A nanobody against a Shewanella PapB/FocB regulator

How can a nanobody hold a site that is part loop and part helix? A loop offers exposed backbone that needs well-placed hydrogen-bond partners, while a helix presents mostly side chains, here both greasy and charged. That was the problem posed by our target, a PapB/FocB family fimbrial expression transcriptional regulator from Shewanella.

The target sequence was: MKTLVQGCESAQQIEILLKLTGISSDNIKNALRAYLVEGFPASRCYARYEVTQQHFSRALINLNHKAELLIQLVKLKEQHSEQMDAKVKAAFDAYMSHPFFKEGKEKS

The starting nanobody was: QVQLVESGGGLVQAGGSLRLSCAASGFTFRIYKMAWYRQAPGKEREWVAAINVIDGDLKYADSVKGRFTISRDNAKNTVYLQMNSLKPEDTAVYYCYVFSYEEYWGQGTQVTVSA

Co-folded model of the target and the binder:
């Protein structure tokens, strides 16, 4: 699944993803930064940093896979948070409907 | 159901302009990224322009910089690509891409630029 978009990624996010991949080559990392953060054409990125197209492509696939997994984790956490918010609202609504709280508007 | 509906393609002479639209509907989760890609016959799909929806950053491929403008209408949940000073090499099927935890692609709209 295409998760990373050329020129559309934040530098801070890319640094985290690079750590997750374990990529050690500074040339590969710089090529990926130039492509994903700055938006330079791929051919310029791998030529400028003296990496092969094959190594660049494999590194990009690896980085995108880590991004995909991270996004799925974020989605699961967001779904859990929404379920908890719904439970909290339902509990609050039930509490506010308790006869004790309604007594002030009705005959007491 | 998520839907991406592209429009605005067509035939235009070199130097002309077109405005592509992509209306996005049915998204349950926040949209994070919106982009345009294009694919000419016999070539790989290539990135054209993108919006990072979270920070508003806009980026363009070198081949279109200064000629194309990507924009978004939050109220209509629509992304646009204004294409000016069109060249024959801009001829391609243009695809809308939206990312909201998953990738979503439009069906594509044909742009043909005659010499």
């Amino acid at each position: 699944m295409k998760t990373l978009v050329q020129g559309c990624e934040s530098a801070q996010q890319i640094e985290i993803l690079l750590k997750l991949t374990g990529i050690s080559s500074d040339n590969i990392k710089n090529a990926l930064r130039a492509y994903l953060v700055e938006g330079f054409p791929a051919s310029r990125c791998y030529a400028r940093y003296e990496v092969t197209q094959q190594h660049f492509s494999r590194a990009l696939i690896n980085l995108n896979h880590k991004a995909e997994l991270l996004i799925q984790l974020v989605k699961l956490k967001e779904q859990h948070s929404e379920q908890m918010d719904a439970k909290v609202k339902a509990a609050f609504d039930a509490y506010m409907s308790h006869p004790f709280f309604k007594e002030g508007k009705e005959k007491s | 159901q998520v839907q991406l509906v592209e429009s605005g393609g067509g035939l235009v002479q070199a130097g002309g302009s077109l405005r592509l639209s992509c209306a996005a509907s049915g998204f349950t989760f926040r949209i994070y990224k919106m982009a345009w890609y294009r694919q000419a016959p016999g070539k790989e799909r290539e990135w054209v322009a993108a919006i990072n929806v979270i920070d508003g950053d806009l980026k363009y491929a070198d081949s279109v910089k200064g000629r194309f403008t990507i924009s978004r209408d939050n109220a209509k949940n629509t992304v646009y690509l204004q294409m000016n000073s069109l060249k024959p090499e801009d001829t391609a099927v243009y695809y809308c891409y939206v990312f909201s935890y998953e990738e979503y692609w439009g069906q594509g709209t044909q742009v043909t630029v005659s010499a």

Residues are numbered sequentially along each chain, without an antibody numbering scheme. All structures and binding effects here were computed, and none should be taken as a laboratory result. At each step a script made one or two substitutions in the best design so far, which I will call the reference.

We began with Y to F at position 101, in CDR3, and predicted affinity fell. The tyrosine had rested against target I71 and K75, hydrogen-bonding to target E78 and, through backbone, to Q72. Phenylalanine keeps the ring without the hydroxyl, so the E78 bond may have mattered in this design, though the variant could not be placed reliably.

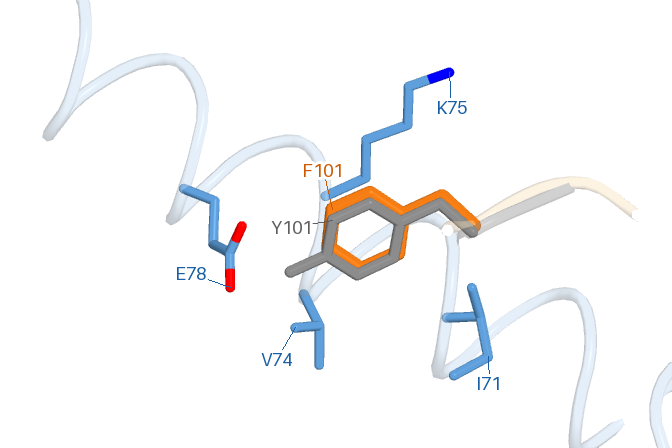
Y to F at binder position 101, with the old side chain gray, the new one orange, and target I71, V74, K75 and E78 blue. Throughout, dashed lines are the polar contacts of just the one model drawn; the text goes by what most predictions agree on, which may be fewer bonds.

Next came Y to H at position 101 with E to Y at position 102, giving a far poorer predicted binder. Histidine offered a smaller, more polar ring to target I71 and K75, while tyrosine replaced a glutamate that had lain against target M1. Either CDR3 change could have been responsible.

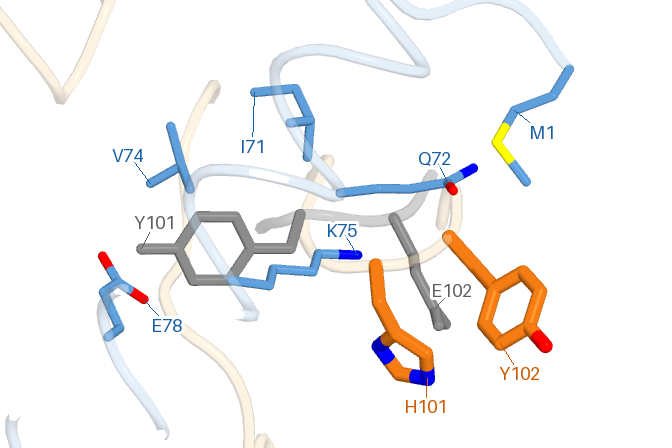
Y to H at 101 and E to Y at 102, with target M1, I71, K75 and E78.

A to S at position 35, in CDR1, was predicted to diminish binding sharply. The alanine had only grazed target V5, so the contacts do not explain so large a loss. Perhaps a hydroxyl was costly in a sheltered spot with no partner for it.

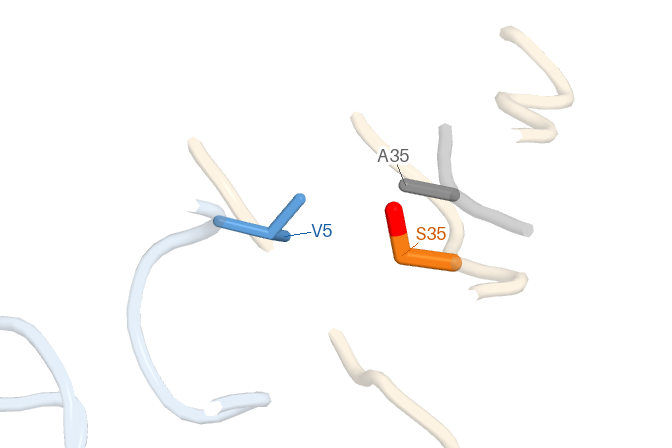
A to S at 35, with target V5.

F to L at position 29, together with Y to P at position 101, was expected to hurt badly. Binder F29, in CDR1, had leaned on target K75 and Q79, so the pair took two aromatic rings away from the helical surface. Proline also constrains the backbone and may have distorted CDR3, but its share was not isolated.

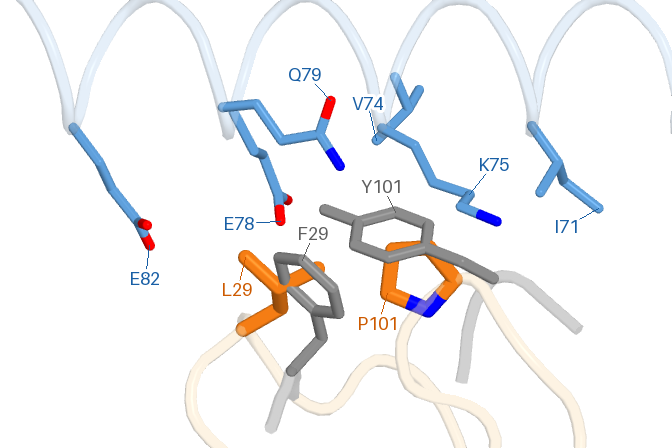
F to L at 29 and Y to P at 101, with target I71, K75, E78 and Q79.

With Y to R at position 97 and F to W at position 99, predicted affinity fell steeply. In CDR3, Y97 had bonded to the backbone of target K2 and lain against K2 and V5, while binder F99 bridged target T3 and I71. A positive charge near a lysine and a larger ring between loop and helix were both plausible liabilities.

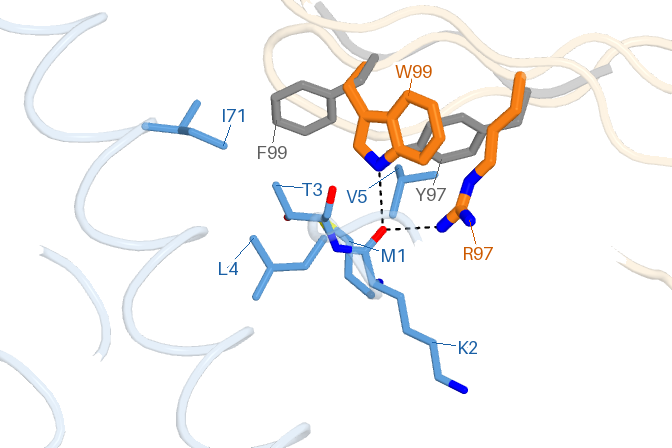
Y to R at 97 and F to W at 99, with target K2, T3, V5 and I71.

A to P at position 50, in CDR2, was inferior by the score. The alanine's methyl group had sat against target C8. Proline is bulkier and lacks a backbone NH, so it may have crowded that contact or disturbed the binder's own strand.

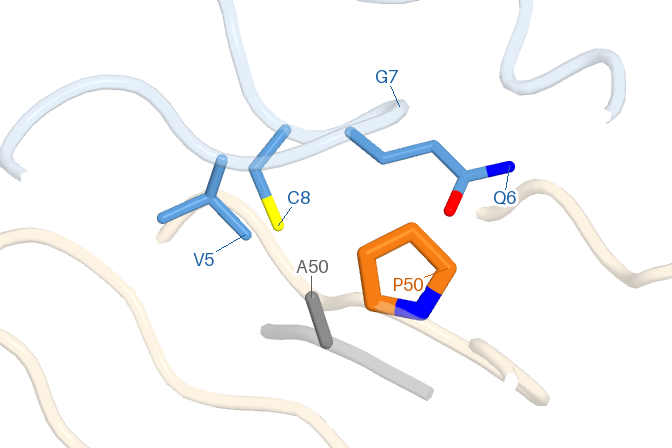
A to P at 50, with target V5, Q6, G7 and C8.

F to Y at position 99 made a much poorer predicted binder. Only a hydroxyl was added to the ring that had touched target T3 and I71, yet no dependable complex emerged. I would infer that this spot had little room for an extra polar group. The starting design was still the reference.

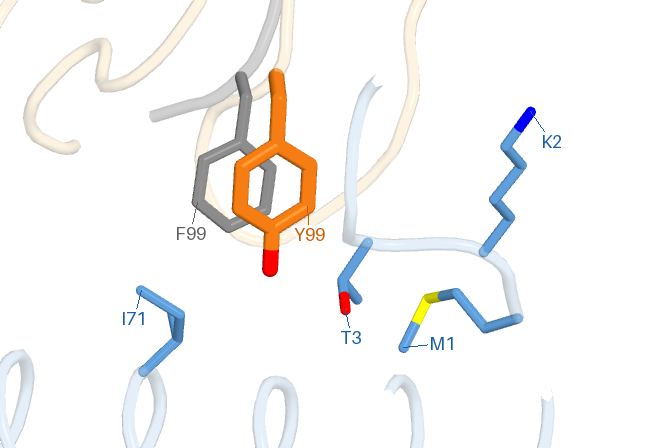
F to Y at 99, with target M1, K2, T3 and I71.

K to S at position 59, in CDR2, was predicted to boost binding. The lysine had lain against target G7 and reached out to bond with the backbone of target V37. Serine kept the G7 contact and bonded to the backbone of G7 itself. A short side chain loses less freedom when it is held in place, which may explain the gain. This design became the reference.

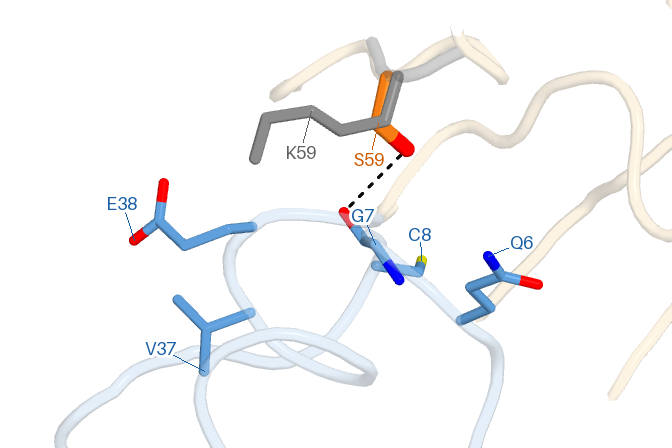
K to S at 59, with target Q6, G7, C8 and V37.

S to Y at position 59 followed, and it was far inferior by the score. It removed the serine that bonded to target G7, and a large ring probably could not fit so close to the loop. S59 stayed in the binder.

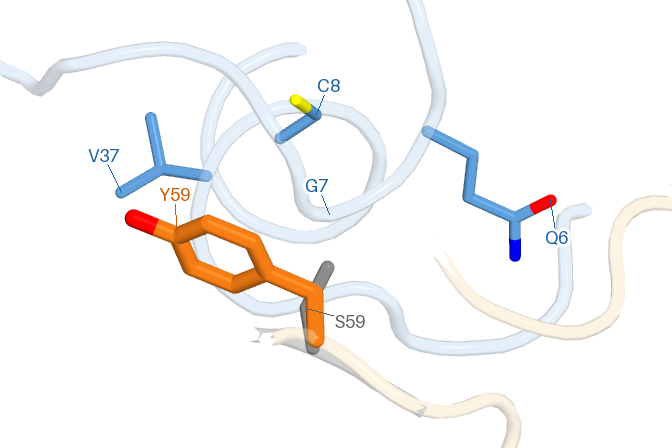
S to Y at 59, laid onto the earlier design's pose, with target Q6, G7, C8 and V37.

E to D at position 103, in CDR3, was expected to hurt a great deal. The glutamate had touched target M1 and hydrogen-bonded to the backbone of target K2. Aspartate carries the same charge on a chain one carbon shorter, which suggests that reach mattered and charge alone was not enough.

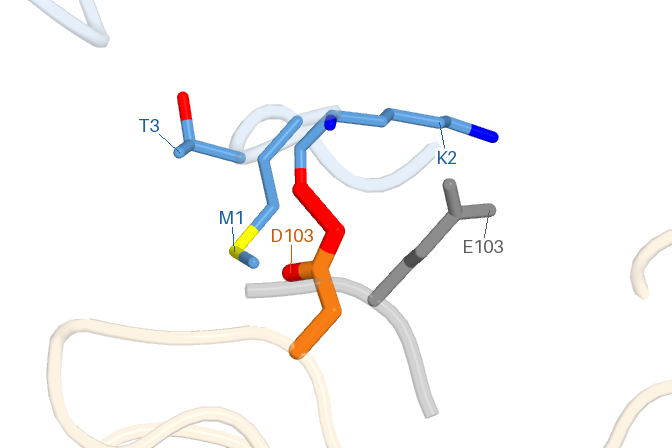
E to D at 103, with target M1, K2 and T3.

After K to V at position 33, in CDR1, predicted affinity fell sharply. This lysine had bonded to the backbone of target T3, stretched across V5 and C8, and formed a salt bridge with target E9. Valine is short, branched and uncharged, so it could presumably replace little of that.

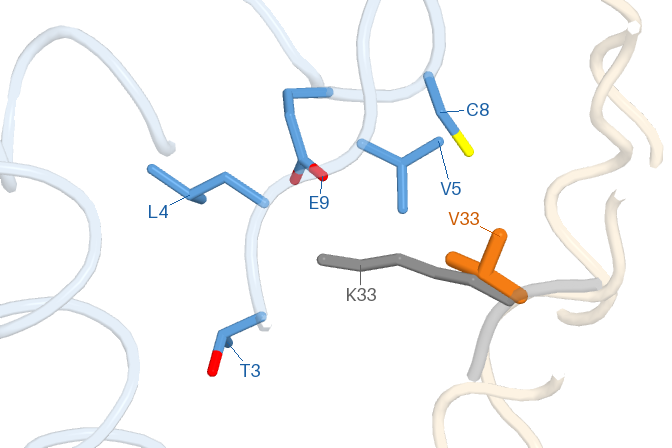
K to V at 33, laid onto the earlier design's pose, with target T3, V5, C8 and E9.

N to Y at position 52 and S to T at position 59 together gave a far poorer predicted binder. Both original CDR2 residues had bonded to target backbone, the asparagine at C8 and the serine at G7. Tyrosine adds a ring and threonine a methyl group, and either might have crowded the loop.

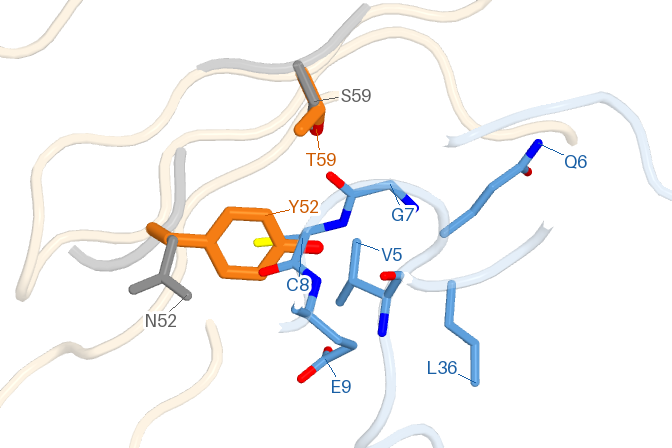
N to Y at 52 and S to T at 59, laid onto the earlier design's pose, with target G7, C8 and E9.

Y to G at position 97 was predicted to diminish binding greatly. Glycine left no side chain to cover target K2 and V5 or to bond with the K2 backbone, and it may also have loosened the base of CDR3. Because it was made alone, this substitution pointed to the tyrosine itself as important.

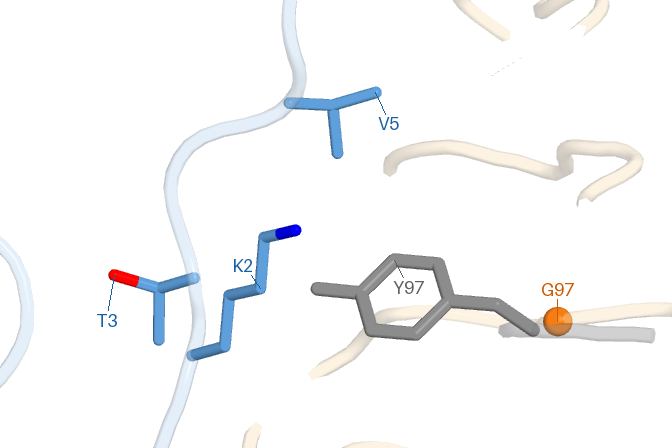
Y to G at 97, with target K2, T3 and V5.

K to R at position 33, paired with E to D at position 103, was much inferior by the score. Arginine kept a positive charge for target E9, but in a broader group, and aspartate again shortened the reach toward target K2. Since the aspartate alone had already been very costly, we learned little about arginine.

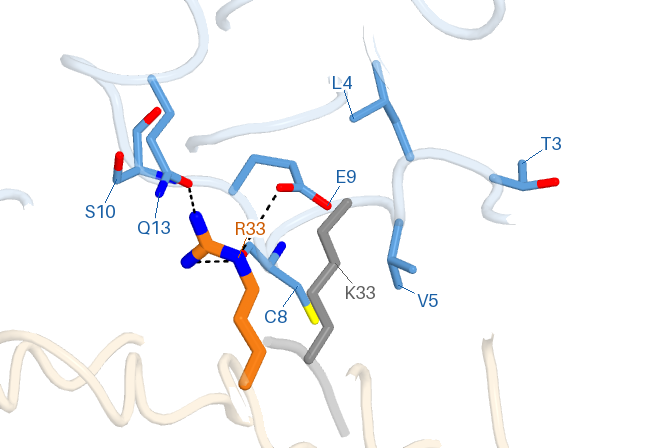
K to R at 33, with target T3, V5, C8 and E9.

With F to N at position 29 and Y to L at position 32, both in CDR1, predicted affinity rose. The phenylalanine had rested on target K75, which the asparagine only brushed. Leucine kept the tyrosine's contact with target I71 but gave up its hydrogen bond to target E78. Lost contacts do not readily explain a gain, and neither substitution can be credited alone. Both joined S59 in the new reference.

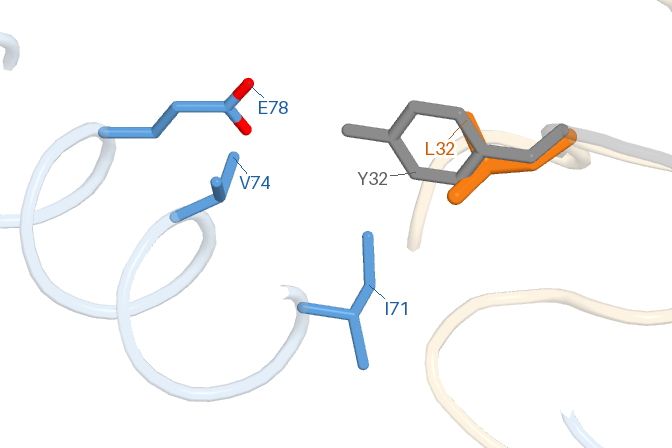
Y to L at 32, with target I71, V74 and E78.

Y to F at position 101 was then tried on this reference, and predicted affinity was about unchanged. Phenylalanine lost the hydrogen bond to target E78, but kept target I71 and K75 and also met V74. The added nonpolar contact may have offset the loss. The same substitution had been unfavorable in the starting design, so the hydroxyl's value seemed to depend on the rest of the binder. The reference kept Y101.

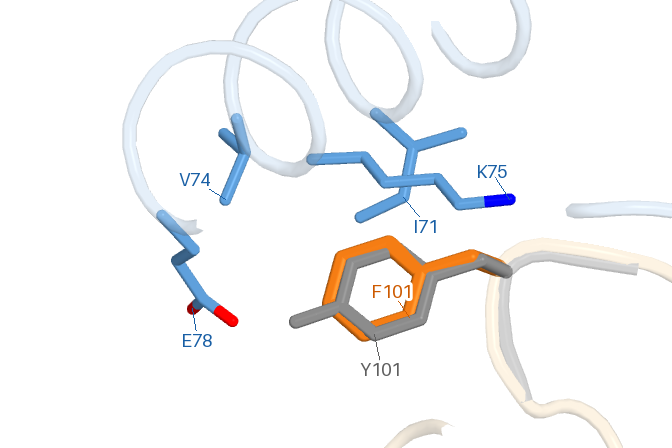
Y to F at 101, with target I71, V74, K75 and E78.

I to E at position 54, in CDR2, produced a better predicted binder. The isoleucine had made no consistent contact with the target, and glutamate only skimmed target Q13, so direct contact explains little. A charged group may simply have suited this edge of the interface better than a greasy one. E54 was carried forward into the reference.

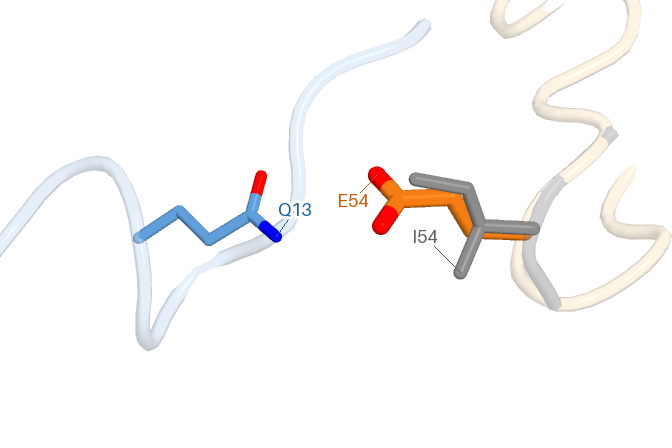
I to E at 54, with target Q13.

K to S at position 33, with Y to F at position 101, was expected to hurt severely. Serine could not form the lysine's salt bridge to target E9, and phenylalanine lacked the hydroxyl for target E78. The earlier single substitutions make me suspect the lost lysine more, though serine was never tested alone there.

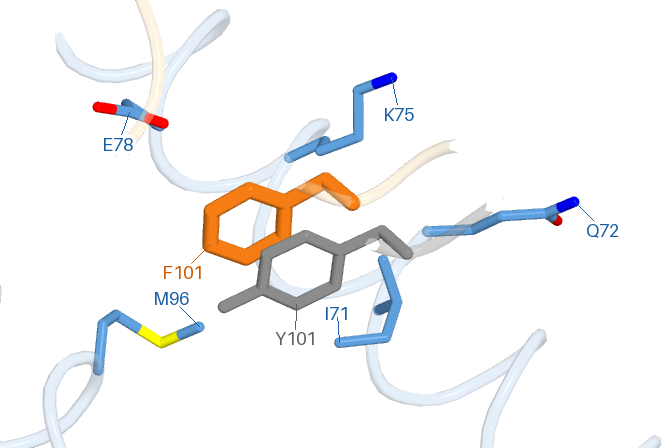
Y to F at 101, with target I71, Q72, K75 and E78.

A to P at position 50 and I to V at position 51 were together far inferior by the score. In CDR2, A50 had pressed against target C8, while I51 made only glancing contact with it. Proline had already been unfavorable in the starting design, and trimming its neighbor may have further unsettled the strand. Neither was kept.

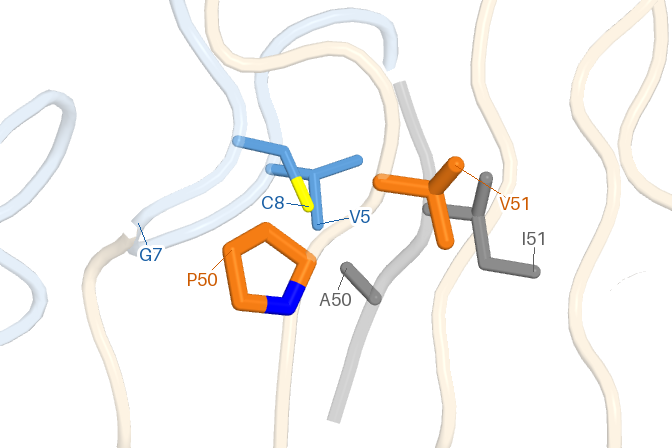
A to P at 50 and I to V at 51, with target V5, G7 and C8.

The best design overall thus carried F to N at position 29, Y to L at position 32, I to E at position 54 and K to S at position 59. It was a far better predicted binder than the start, and its confidently modelled interface included a salt bridge from binder R30 to target E78.

Its sequence was: QVQLVESGGGLVQAGGSLRLSCAASGFTNRILKMAWYRQAPGKEREWVAAINVEDGDLSYADSVKGRFTISRDNAKNTVYLQMNSLKPEDTAVYYCYVFSYEEYWGQGTQVTVSA

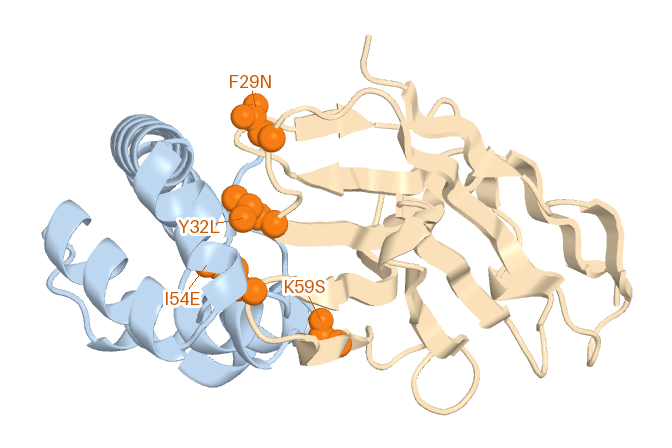
The whole final complex, with the target pale blue, the binder pale orange, and side chains that differ from the start as orange spheres.

So what did this target want? Along its N-terminal loop, the predictions favored side chains of just the length to bond with exposed backbone. On the binder, that meant lysine at 33, which also paired with target E9, tyrosine at 97, glutamate at 103 and a small serine at 59. Binder N52 made a similar bond but was never changed alone. Framework residues Y37, W47 and W105 also lined this loop, and binder D62 paired with target R44, all untested.

Toward the helix around target I71, the predictions favored phenylalanine at binder position 99 and tyrosine at 101, where phenylalanine was comparable in one background. They also favored binder N29 and L32 as a pair, and glutamate at the edge at 54. They argued against an added hydroxyl at 35 or 99, proline at 50, a large ring at 59, and shorter side chains at 33, 97 or 103.